Client: The target is acylphosphatase from Pseudomonadota: MRRAVHVVITGRVQGVGFRAFVEREAEALRLEGWVRNRRDGTVEAVFAGDEGEIQHILMELNAGPPAAAVTDVRTGPYEGPIPPGFSSLPTA

The starting antibody Fv, numbered sequentially along each chain, is: VH: QVQLVQSGAEVKKPGASVKVSCKAFGYTFTGYYMHWVRQAPGQGLEWVGWINANSGFTKYAQKFQGRVTMTRDTSISTAYMELSRLRSDDTAVYYCARLNRRRRRLRLDVWGQGTMVTVSS VL: DIQMTQSPSSVSASVGDRVTIACRASQDISSKLNWYQQRPGKAPQLLIYAADKLQSGVPSRFSGSGSGTDFTLTINSLQPEDFATYYCQQSRDPPWTFGGGTKLEIK

Folding the sequences together gives this model.
């Protein structure tokens, strides 16, 4: 069962290795999509793939890498483009 | 030496609320999610939800959404589950269980001893 | 929700026997399947995770197999302490559902 989800991660989440963490986890779980910093201090991601692997990565995001302090993980539907693989995008 | 110790048995009337505690020993409490699972007498196991002990973020099984609240106090390494508007079919043993995520393999590796909650009119 | 079906619901066996317990998921859960043992009056204990991985401290007479929808817990050379109820549990999607249990009676 394949789906896509848009995610916004709030907290002390920039400058703490969060994007590299997301890339590693998404690749290990065979998820496609992307991650980027936002100028408002959040991290934004899109994950596409198996529902079970999406549920898994949402738990990993809630925990975050060691230096992070995640306070919220907000999800919503995503209907935009999903290129093959998983990549880090420029800050927007 | 890793251990989860739960609060004692409770007897409640329909419509009341109950709050069960689960104190963690022997590991870094904020490094793990805590899950709650219940078991009605003579029945199987039913997942209630989880809390991230660090952030306080929660996820609940849909059938409990709106009636369950999970919280924690990191200063005393304790997780809580509160269930409101109790019904007789909420009578069960309630377990806390620690989520191990090592190597991306999710499993409940340490369980509390359970707390019996009896709801009777 | 993913439904987990265990069979048999109970089994009687003698010390030394080999016992096999089946678990079927209502949809593909890959290898996201755990097994728990619950002795009478006690909390569950983790035996097997990720379908076939033995939890630390669990005797090697326990093994798990399967992927997708069909899974098996095997107990070789049954011992008196193995008298318990066994539950499978999927960890793919919330709610993390359990099978109905298999009660193993020794005799």
């Amino acid at each position: 069962m394949r789906r896509a989800v848009h995610v916004v991660i709030t907290g002390r989440v920039q400058g703490v290795g969060f994007r590299a963490f997301v890339e590693r986890e998404a690749e290990a779980l065979r998820l496609e999509g992307w991650v980027r910093n936002r100028r408002d201090g959040t991290v934004e991601a899109v994950f596409a793939g198996d529902e079970g692997e999406i549920q898994h990565i949402l738990m990993e995001l809630n925990a975050g890498p060691p230096a992070a302090a995640v306070t919220d993980v907000r999800t919503g539907p995503y209907e935009g483009p999903i290129p093959p693989g998983f990549s880090s995008l420029p800050t927007a | 030496q890793v251990q989860l110790v739960q609060s004692g048995a409770e007897v409640k009337k329909p419509g009341a609320s109950v709050k069960v505690s689960c104190k963690a020993f022997g590991y870094t409490f904020t490094g793990y999610y805590m899950h709650w699972v219940r078991q009605a007498p003579g029945q199987g196991l039913e997942w209630v939800g989880w809390i991230n002990a660090n952030s306080g973020f929660t996820k609940y099984a849909q059938k409990f959404q709106g009636r369950v609240t999970m919280t924690r106090d990191t200063s005393i390494s304790t997780a809580y589950m509160e269930l409101s508007r109790l019904r007789s079919d909420d009578t069960a043993v309630y377990y806390c269980a620690r989520l191990n995520r090592r190597r991306r393999r999710l499993r409940l590796d340490v369980w509390g001893q359970g707390t019996m909650v009896t709801v009777s009119s | 929700d993913i439904q987990m079906t265990q069979s048999p619901s109970s089994v009687s066996a003698s010390v030394g026997d080999r016992v096999t317990i089946a678990c079927r998921a209502s949809q593909d859960i890959s290898s996201k399947l755990n097994w728990y043992q619950q002795r009478p009056g006690k909390a569950p204990q983790l035996l097997i995770y990720a379908a076939d991985k033995l939890q630390s401290g669990v005797p090697s007479r326990f093994s798990g197999s399967g992927s997708g929808t069909d899974f098996t817990l095997t107990i070789n050379s049954l011992q008196p302490e193995d008298f318990a109820t066994y539950y499978c549990q999927q960890s793919r999607d919330p709610p993390w559902t359990f099978g109905g249990g298999t009660k193993l009676e020794i005799k």

Consultant: None of these binders has been made or tested; structures and binding effects alike are predictions.

Client: The first round pairs heavy-chain F57N with light-chain R92E. F57 rests on target N62, while R92 forms a salt bridge with target D50 and touches E51 and G52. Is binding impaired?

Consultant: Yes, severely, the prediction says. No reliable pose emerges. Glutamate may repel that acidic patch, though either mutation could be responsible.

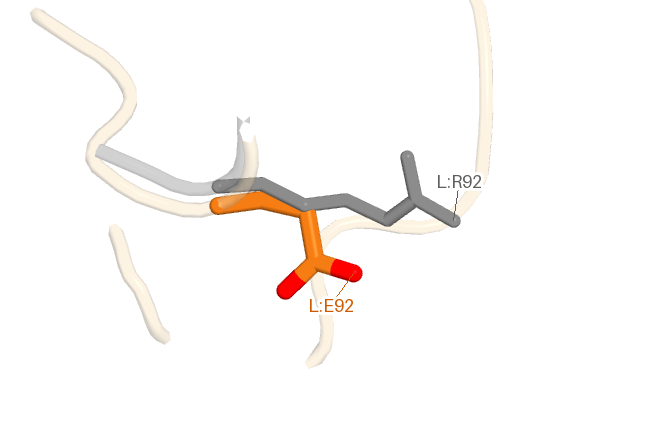
Light-chain R92E, with the old binder overlaid on the new pose, the old side chain gray, the new orange, and no target residue (otherwise blue) within range. Throughout, dashed lines are the polar contacts of just the one model drawn; the discussion ignores those that don't recur across predictions.

Client: Heavy-chain S55, in CDR-H2, only grazes target N62 and V70. Would S55V disrupt binding?

Consultant: Yes, predicted binding is badly disrupted. The pose is uncertain, but this spot may prefer a polar side chain.

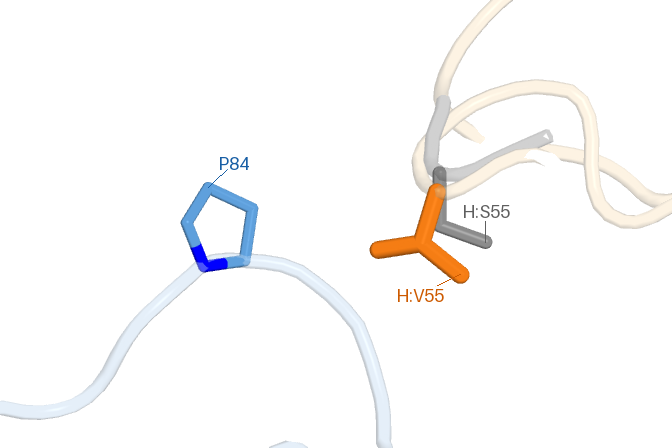
Heavy-chain S55V with target P84, the old binder overlaid on the new pose.

Client: Heavy-chain K59 has no lasting target contact. What is the expected outcome of K59H?

Consultant: Probably greatly diminished binding, with no dependable pose. The contacts don't explain why.

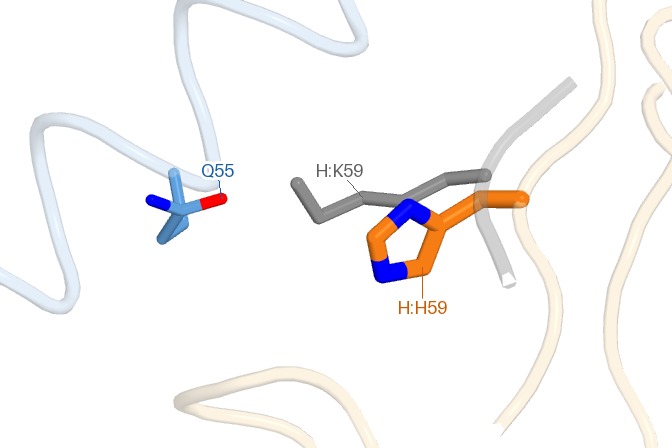
Heavy-chain K59H with target Q55.

Client: Heavy-chain L99, in CDR-H3, lies against target M59. Does the binder attach better after L99M?

Consultant: No, it is predicted to attach less well, and its placement is unclear. Leucine's compact, branched shape may fit better.

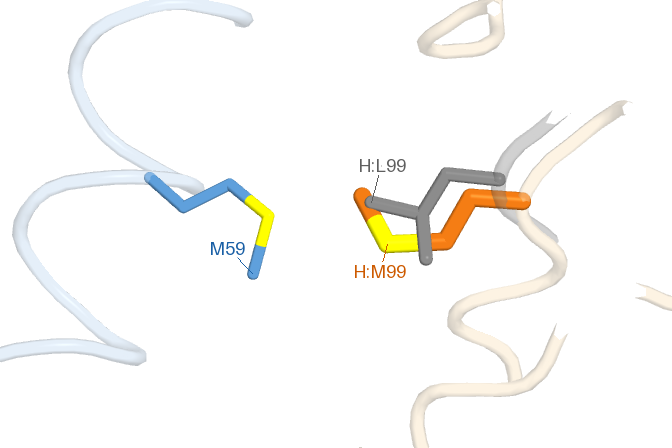
Heavy-chain L99M with target M59.

Client: Is binding impaired by light-chain R92N, which removes the CDR-L3 salt bridge to target D50?

Consultant: Yes, modelled binding is heavily impaired, without a settled pose. Asparagine is perhaps too short to cover target D50 through G52.

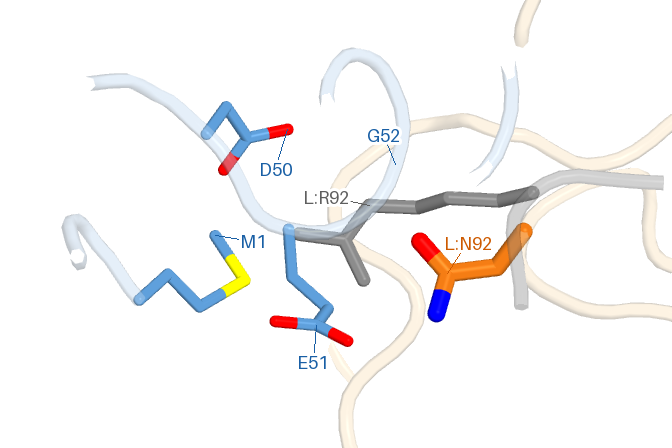
Light-chain R92N with target M1, D50, E51 and G52.

Client: Heavy-chain F57 touches target N62, and light-chain K32 pairs with target E53. Would F57M plus K32R disrupt binding?

Consultant: No, predicted binding looks about the same, so the start remains the baseline. M57 touches target N62 and D72, and R32 keeps E53 while meeting G52. Light-chain R92 loses its salt bridge, so gains and losses may cancel.

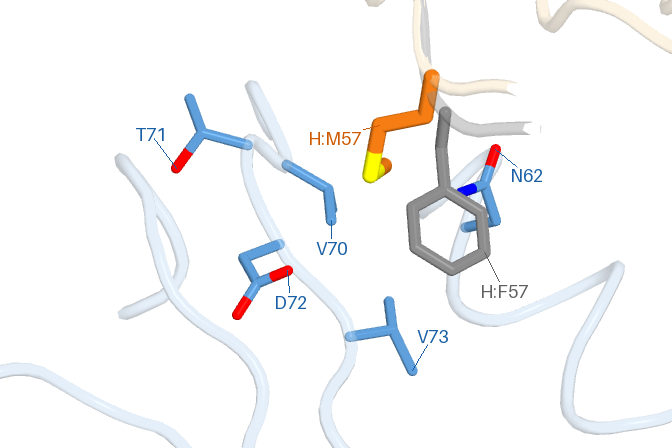
Heavy-chain F57M with target N62 and V70 through V73.

Client: Heavy-chain Y33 lies against target M59 and N62, hydrogen-bonding to N62 and the M59 backbone. Heavy-chain R101 pairs with target E60. What is expected from Y33R with R101G?

Consultant: Probably far weaker binding, and no trustworthy pose. Losing both a packed ring and a salt bridge may be too much.

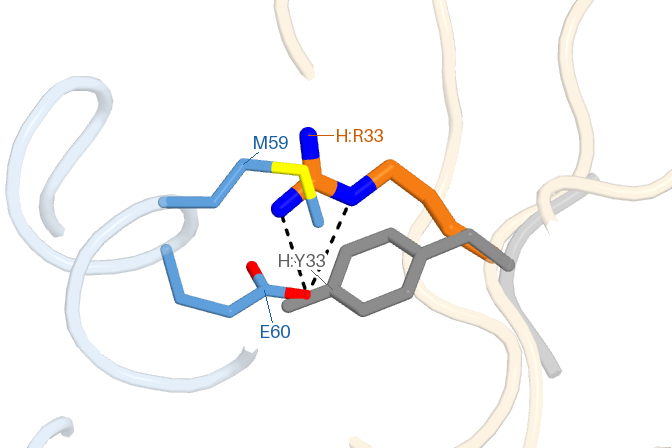
Heavy-chain Y33R with target M59 and E60, the old binder overlaid on the new pose.

Client: Does the binder attach better after light-chain R92Y, replacing the arginine over target D50, E51 and G52?

Consultant: Yes, far better in the prediction, and this becomes the baseline. Tyrosine covers all three and hydrogen-bonds to target D50 and the backbones of M1 and G52. Broad packing with hydrogen bonds apparently matters more here than positive charge.

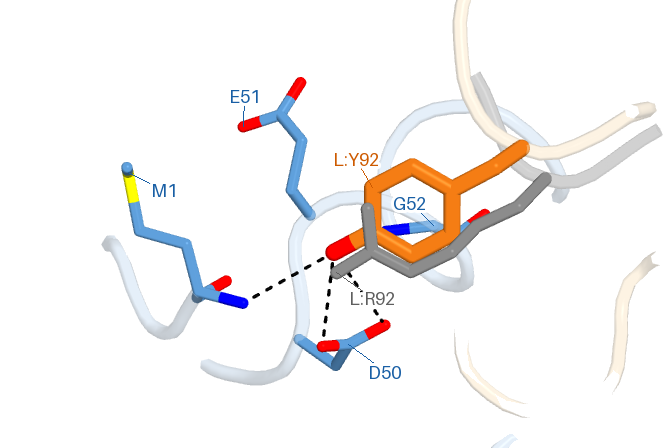
Light-chain R92Y with target M1, D50, E51 and G52.

Client: Light-chain K32, in CDR-L1, now touches target G52 as well as pairing with E53. Is binding impaired by K32R alone?

Consultant: Yes, predicted binding is impaired. Arginine keeps both contacts, but light-chain Y92 loses its hydrogen bond to target G52. The larger charged group may crowd the tyrosine.

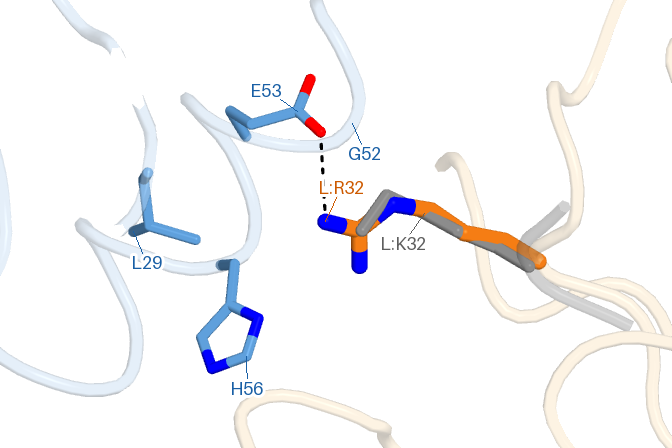
Light-chain K32R with target L29, G52, E53 and H56.

Client: Would heavy-chain Y33L, replacing the CDR-H1 tyrosine that hydrogen-bonds to target M59 and N62, disrupt binding?

Consultant: Yes, computed binding weakens. Leucine still touches M59 but makes neither bond, and heavy-chain N52 loses a bond to target N62. Those losses seem to outweigh new contacts from heavy-chain W50 and S55.

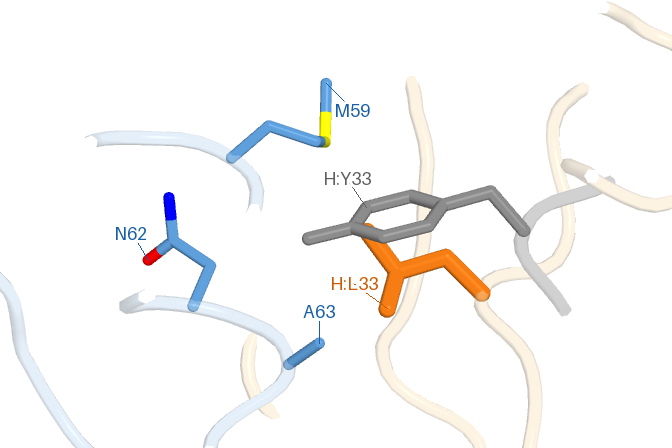
Heavy-chain Y33L with target M59, N62 and A63.

Client: Heavy-chain Y33M replaces that same tyrosine, and light-chain P94F replaces a proline resting on target Q55. What is expected of the pair?

Consultant: Probably improved binding, and both mutations join the baseline. M33 lies against target M59 and N62, while F94 and heavy-chain R101 and L106 also close around M59. Burying that nonpolar side chain plausibly helps, but neither mutation can be credited alone.

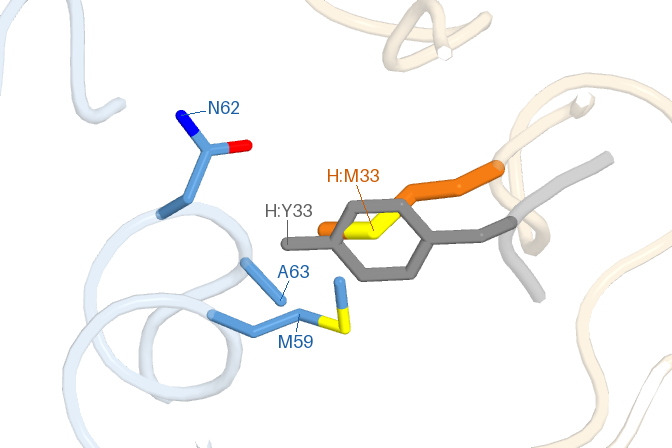
Heavy-chain Y33M with target M59, N62 and A63.

Client: Heavy-chain M33G removes that packing on target M59 and N62. Heavy-chain R104F replaces an arginine that pairs with target E25 and touches A28, L29 and H56. With both, does the binder attach better?

Consultant: No, it is predicted to attach far less well, with no convincing pose. Glycine may leave a cavity, and phenylalanine cannot form a salt bridge.

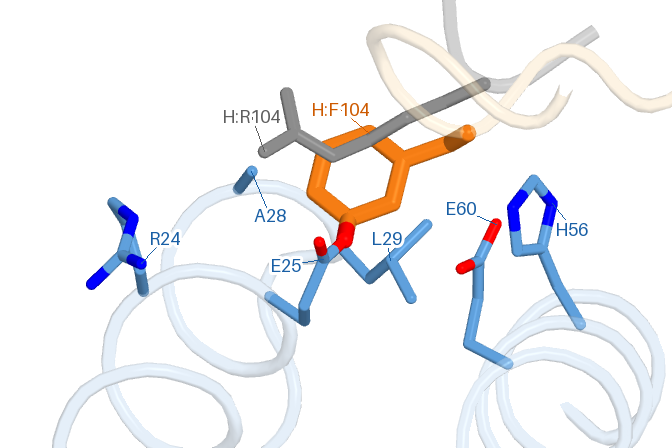
Heavy-chain R104F with target R24, E25, A28, L29, H56 and E60.

Client: Heavy-chain R101 touches target M59 and pairs with E60, while light-chain Y92 bonds to target M1, D50 and G52. Is binding impaired by R101L with Y92E?

Consultant: Yes, sharply, by prediction, and the pose is unresolved. Likely causes are the lost salt bridge and a negative charge facing target D50 and E51, in unknown proportions.

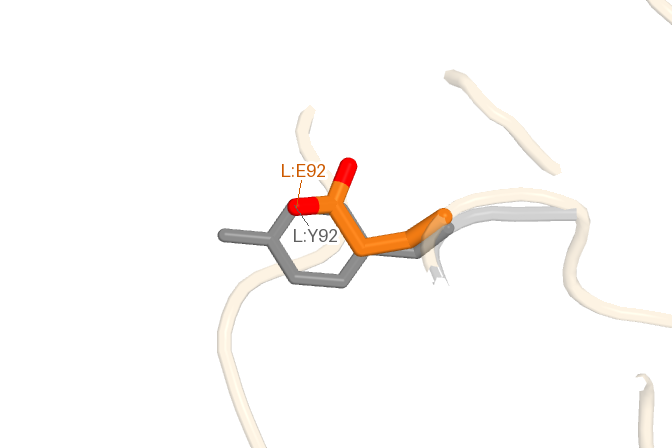
Light-chain Y92E, the old binder overlaid on the new pose, with no target residue within range.

Client: Would heavy-chain S55N with F57L disrupt binding? S55 skims target N62 and V70, and F57 leans on N62.

Consultant: No, the pair enhances predicted binding and enters the baseline. N55 hydrogen-bonds to the backbones of target N62 and V70, and L57 nestles against N62, V70 and T71. Together they seem to grip both the helix and the neighbouring strand, though their contributions aren't separated.

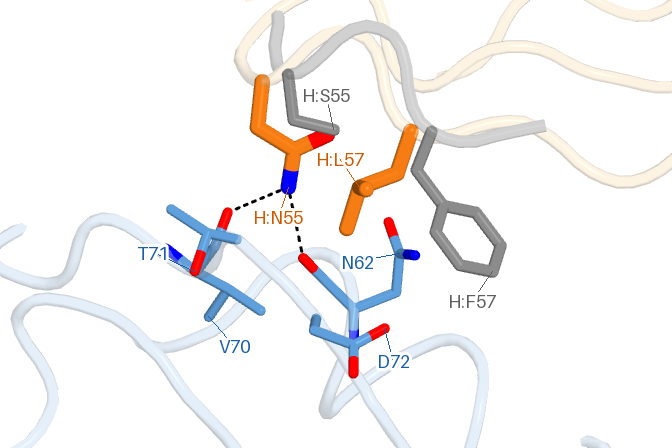
Heavy-chain S55N and F57L with target N62, V70, T71 and D72.

Client: Heavy-chain M33 contacts target M59 and N62, and light-chain K32 contacts target G52 and E53. What is expected from M33H with K32N?

Consultant: Probably much diminished binding. H33 touches target M59 and hydrogen-bonds to N62, but N32 makes no stable contact, and heavy-chain L57 trades target N62 and V70 for D72. The missing E53 salt bridge may matter, though histidine could share the blame.

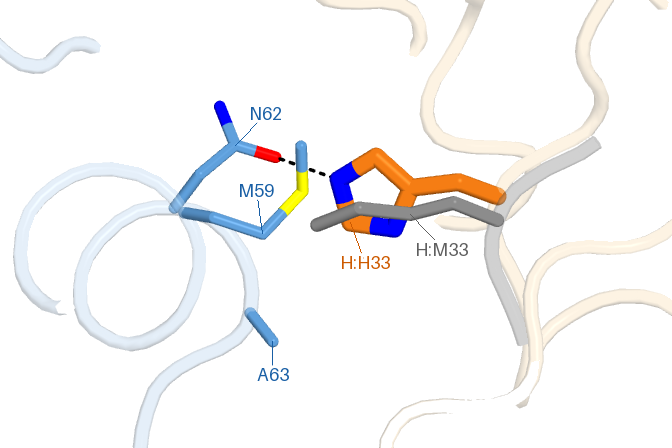
Heavy-chain M33H with target M59, N62 and A63.

Client: Heavy-chain N55 bonds to the target backbone at N62 and V70. Does the binder attach better after N55W?

Consultant: No, far less well in the model. Tryptophan instead bonds to the target A68 backbone and touches A69 and V70, while heavy-chain N52 loses a bond to target N62. Its bulk probably upsets this polar network.

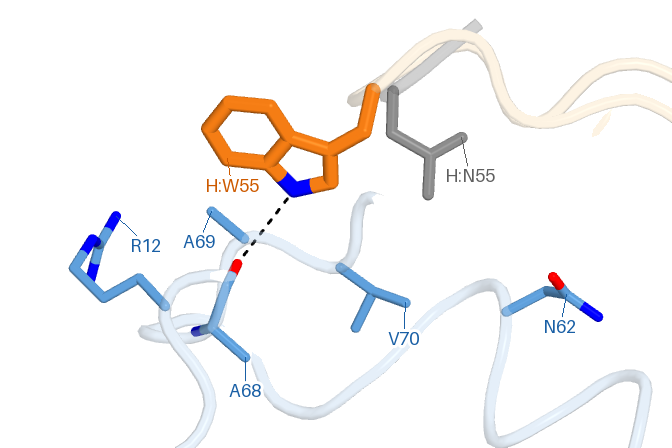
Heavy-chain N55W with target R12, N62, A68, A69 and V70.

Client: Heavy-chain R104 pairs with target E25 and lies along A28, L29 and H56, while heavy-chain L106 touches target H56 and M59. Is binding impaired by R104H with L106R?

Consultant: Yes, predicted binding falls steeply. H104 keeps target A28 but exchanges the E25 salt bridge for a hydrogen bond and packing, and loses L29 and H56. R106 retains leucine's partners, while heavy-chain L57 and light-chain K32 and Y92 shed contacts. Shorter reach at 104 or a partly buried charge at 106 could explain it.

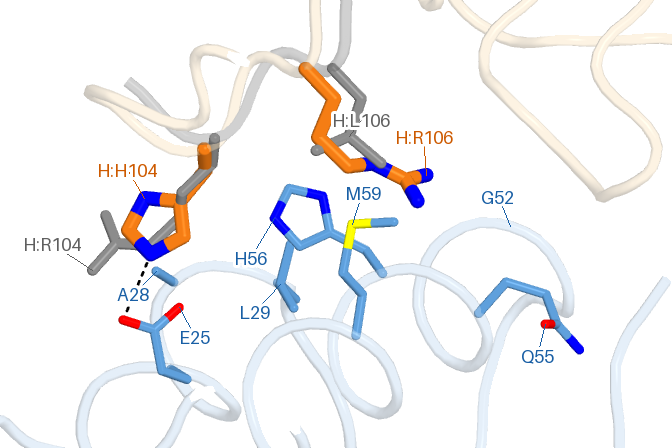
Heavy-chain R104H and L106R with target residues including E25, A28, L29, H56 and M59.

Client: Which design ranks best overall?

Consultant: The one carrying heavy-chain Y33M, S55N and F57L with light-chain R92Y and P94F. Its modelled interface is confident, and it is predicted to bind far better than the start: VH: QVQLVQSGAEVKKPGASVKVSCKAFGYTFTGYMMHWVRQAPGQGLEWVGWINANNGLTKYAQKFQGRVTMTRDTSISTAYMELSRLRSDDTAVYYCARLNRRRRRLRLDVWGQGTMVTVSS VL: DIQMTQSPSSVSASVGDRVTIACRASQDISSKLNWYQQRPGKAPQLLIYAADKLQSGVPSRFSGSGSGTDFTLTINSLQPEDFATYYCQQSYDFPWTFGGGTKLEIK

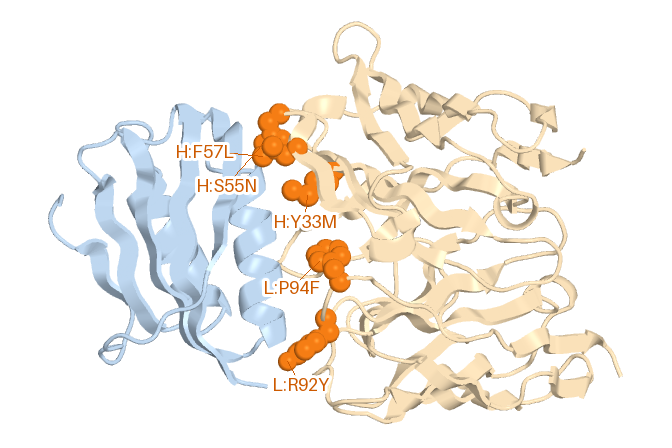
The final complex, with the target pale blue, the binder pale orange and side chains that differ from the start as orange spheres.

Client: What does this target want from a binder?

Consultant: The predictions favor nonpolar packing around target M59, from heavy-chain M33, W50, L99 and L106 and light-chain F94. Near target N62 and V70, they favor compact hydrogen-bonding side chains, heavy-chain N52 and N55, beside heavy-chain L57.

They also favor positive partners for target E25, E60 and E53, supplied by heavy-chain R104, heavy-chain R101 and light-chain K32 respectively, although the evidence for those charges comes from paired mutations. At target D50, tyrosine at light-chain 92 does much better than the salt-bridging arginine.

They argue against short or acidic residues at light-chain 92, arginine at light-chain 32 alongside that tyrosine, valine or tryptophan at heavy-chain 55, and heavy-chain Y33L, K59H and L99M.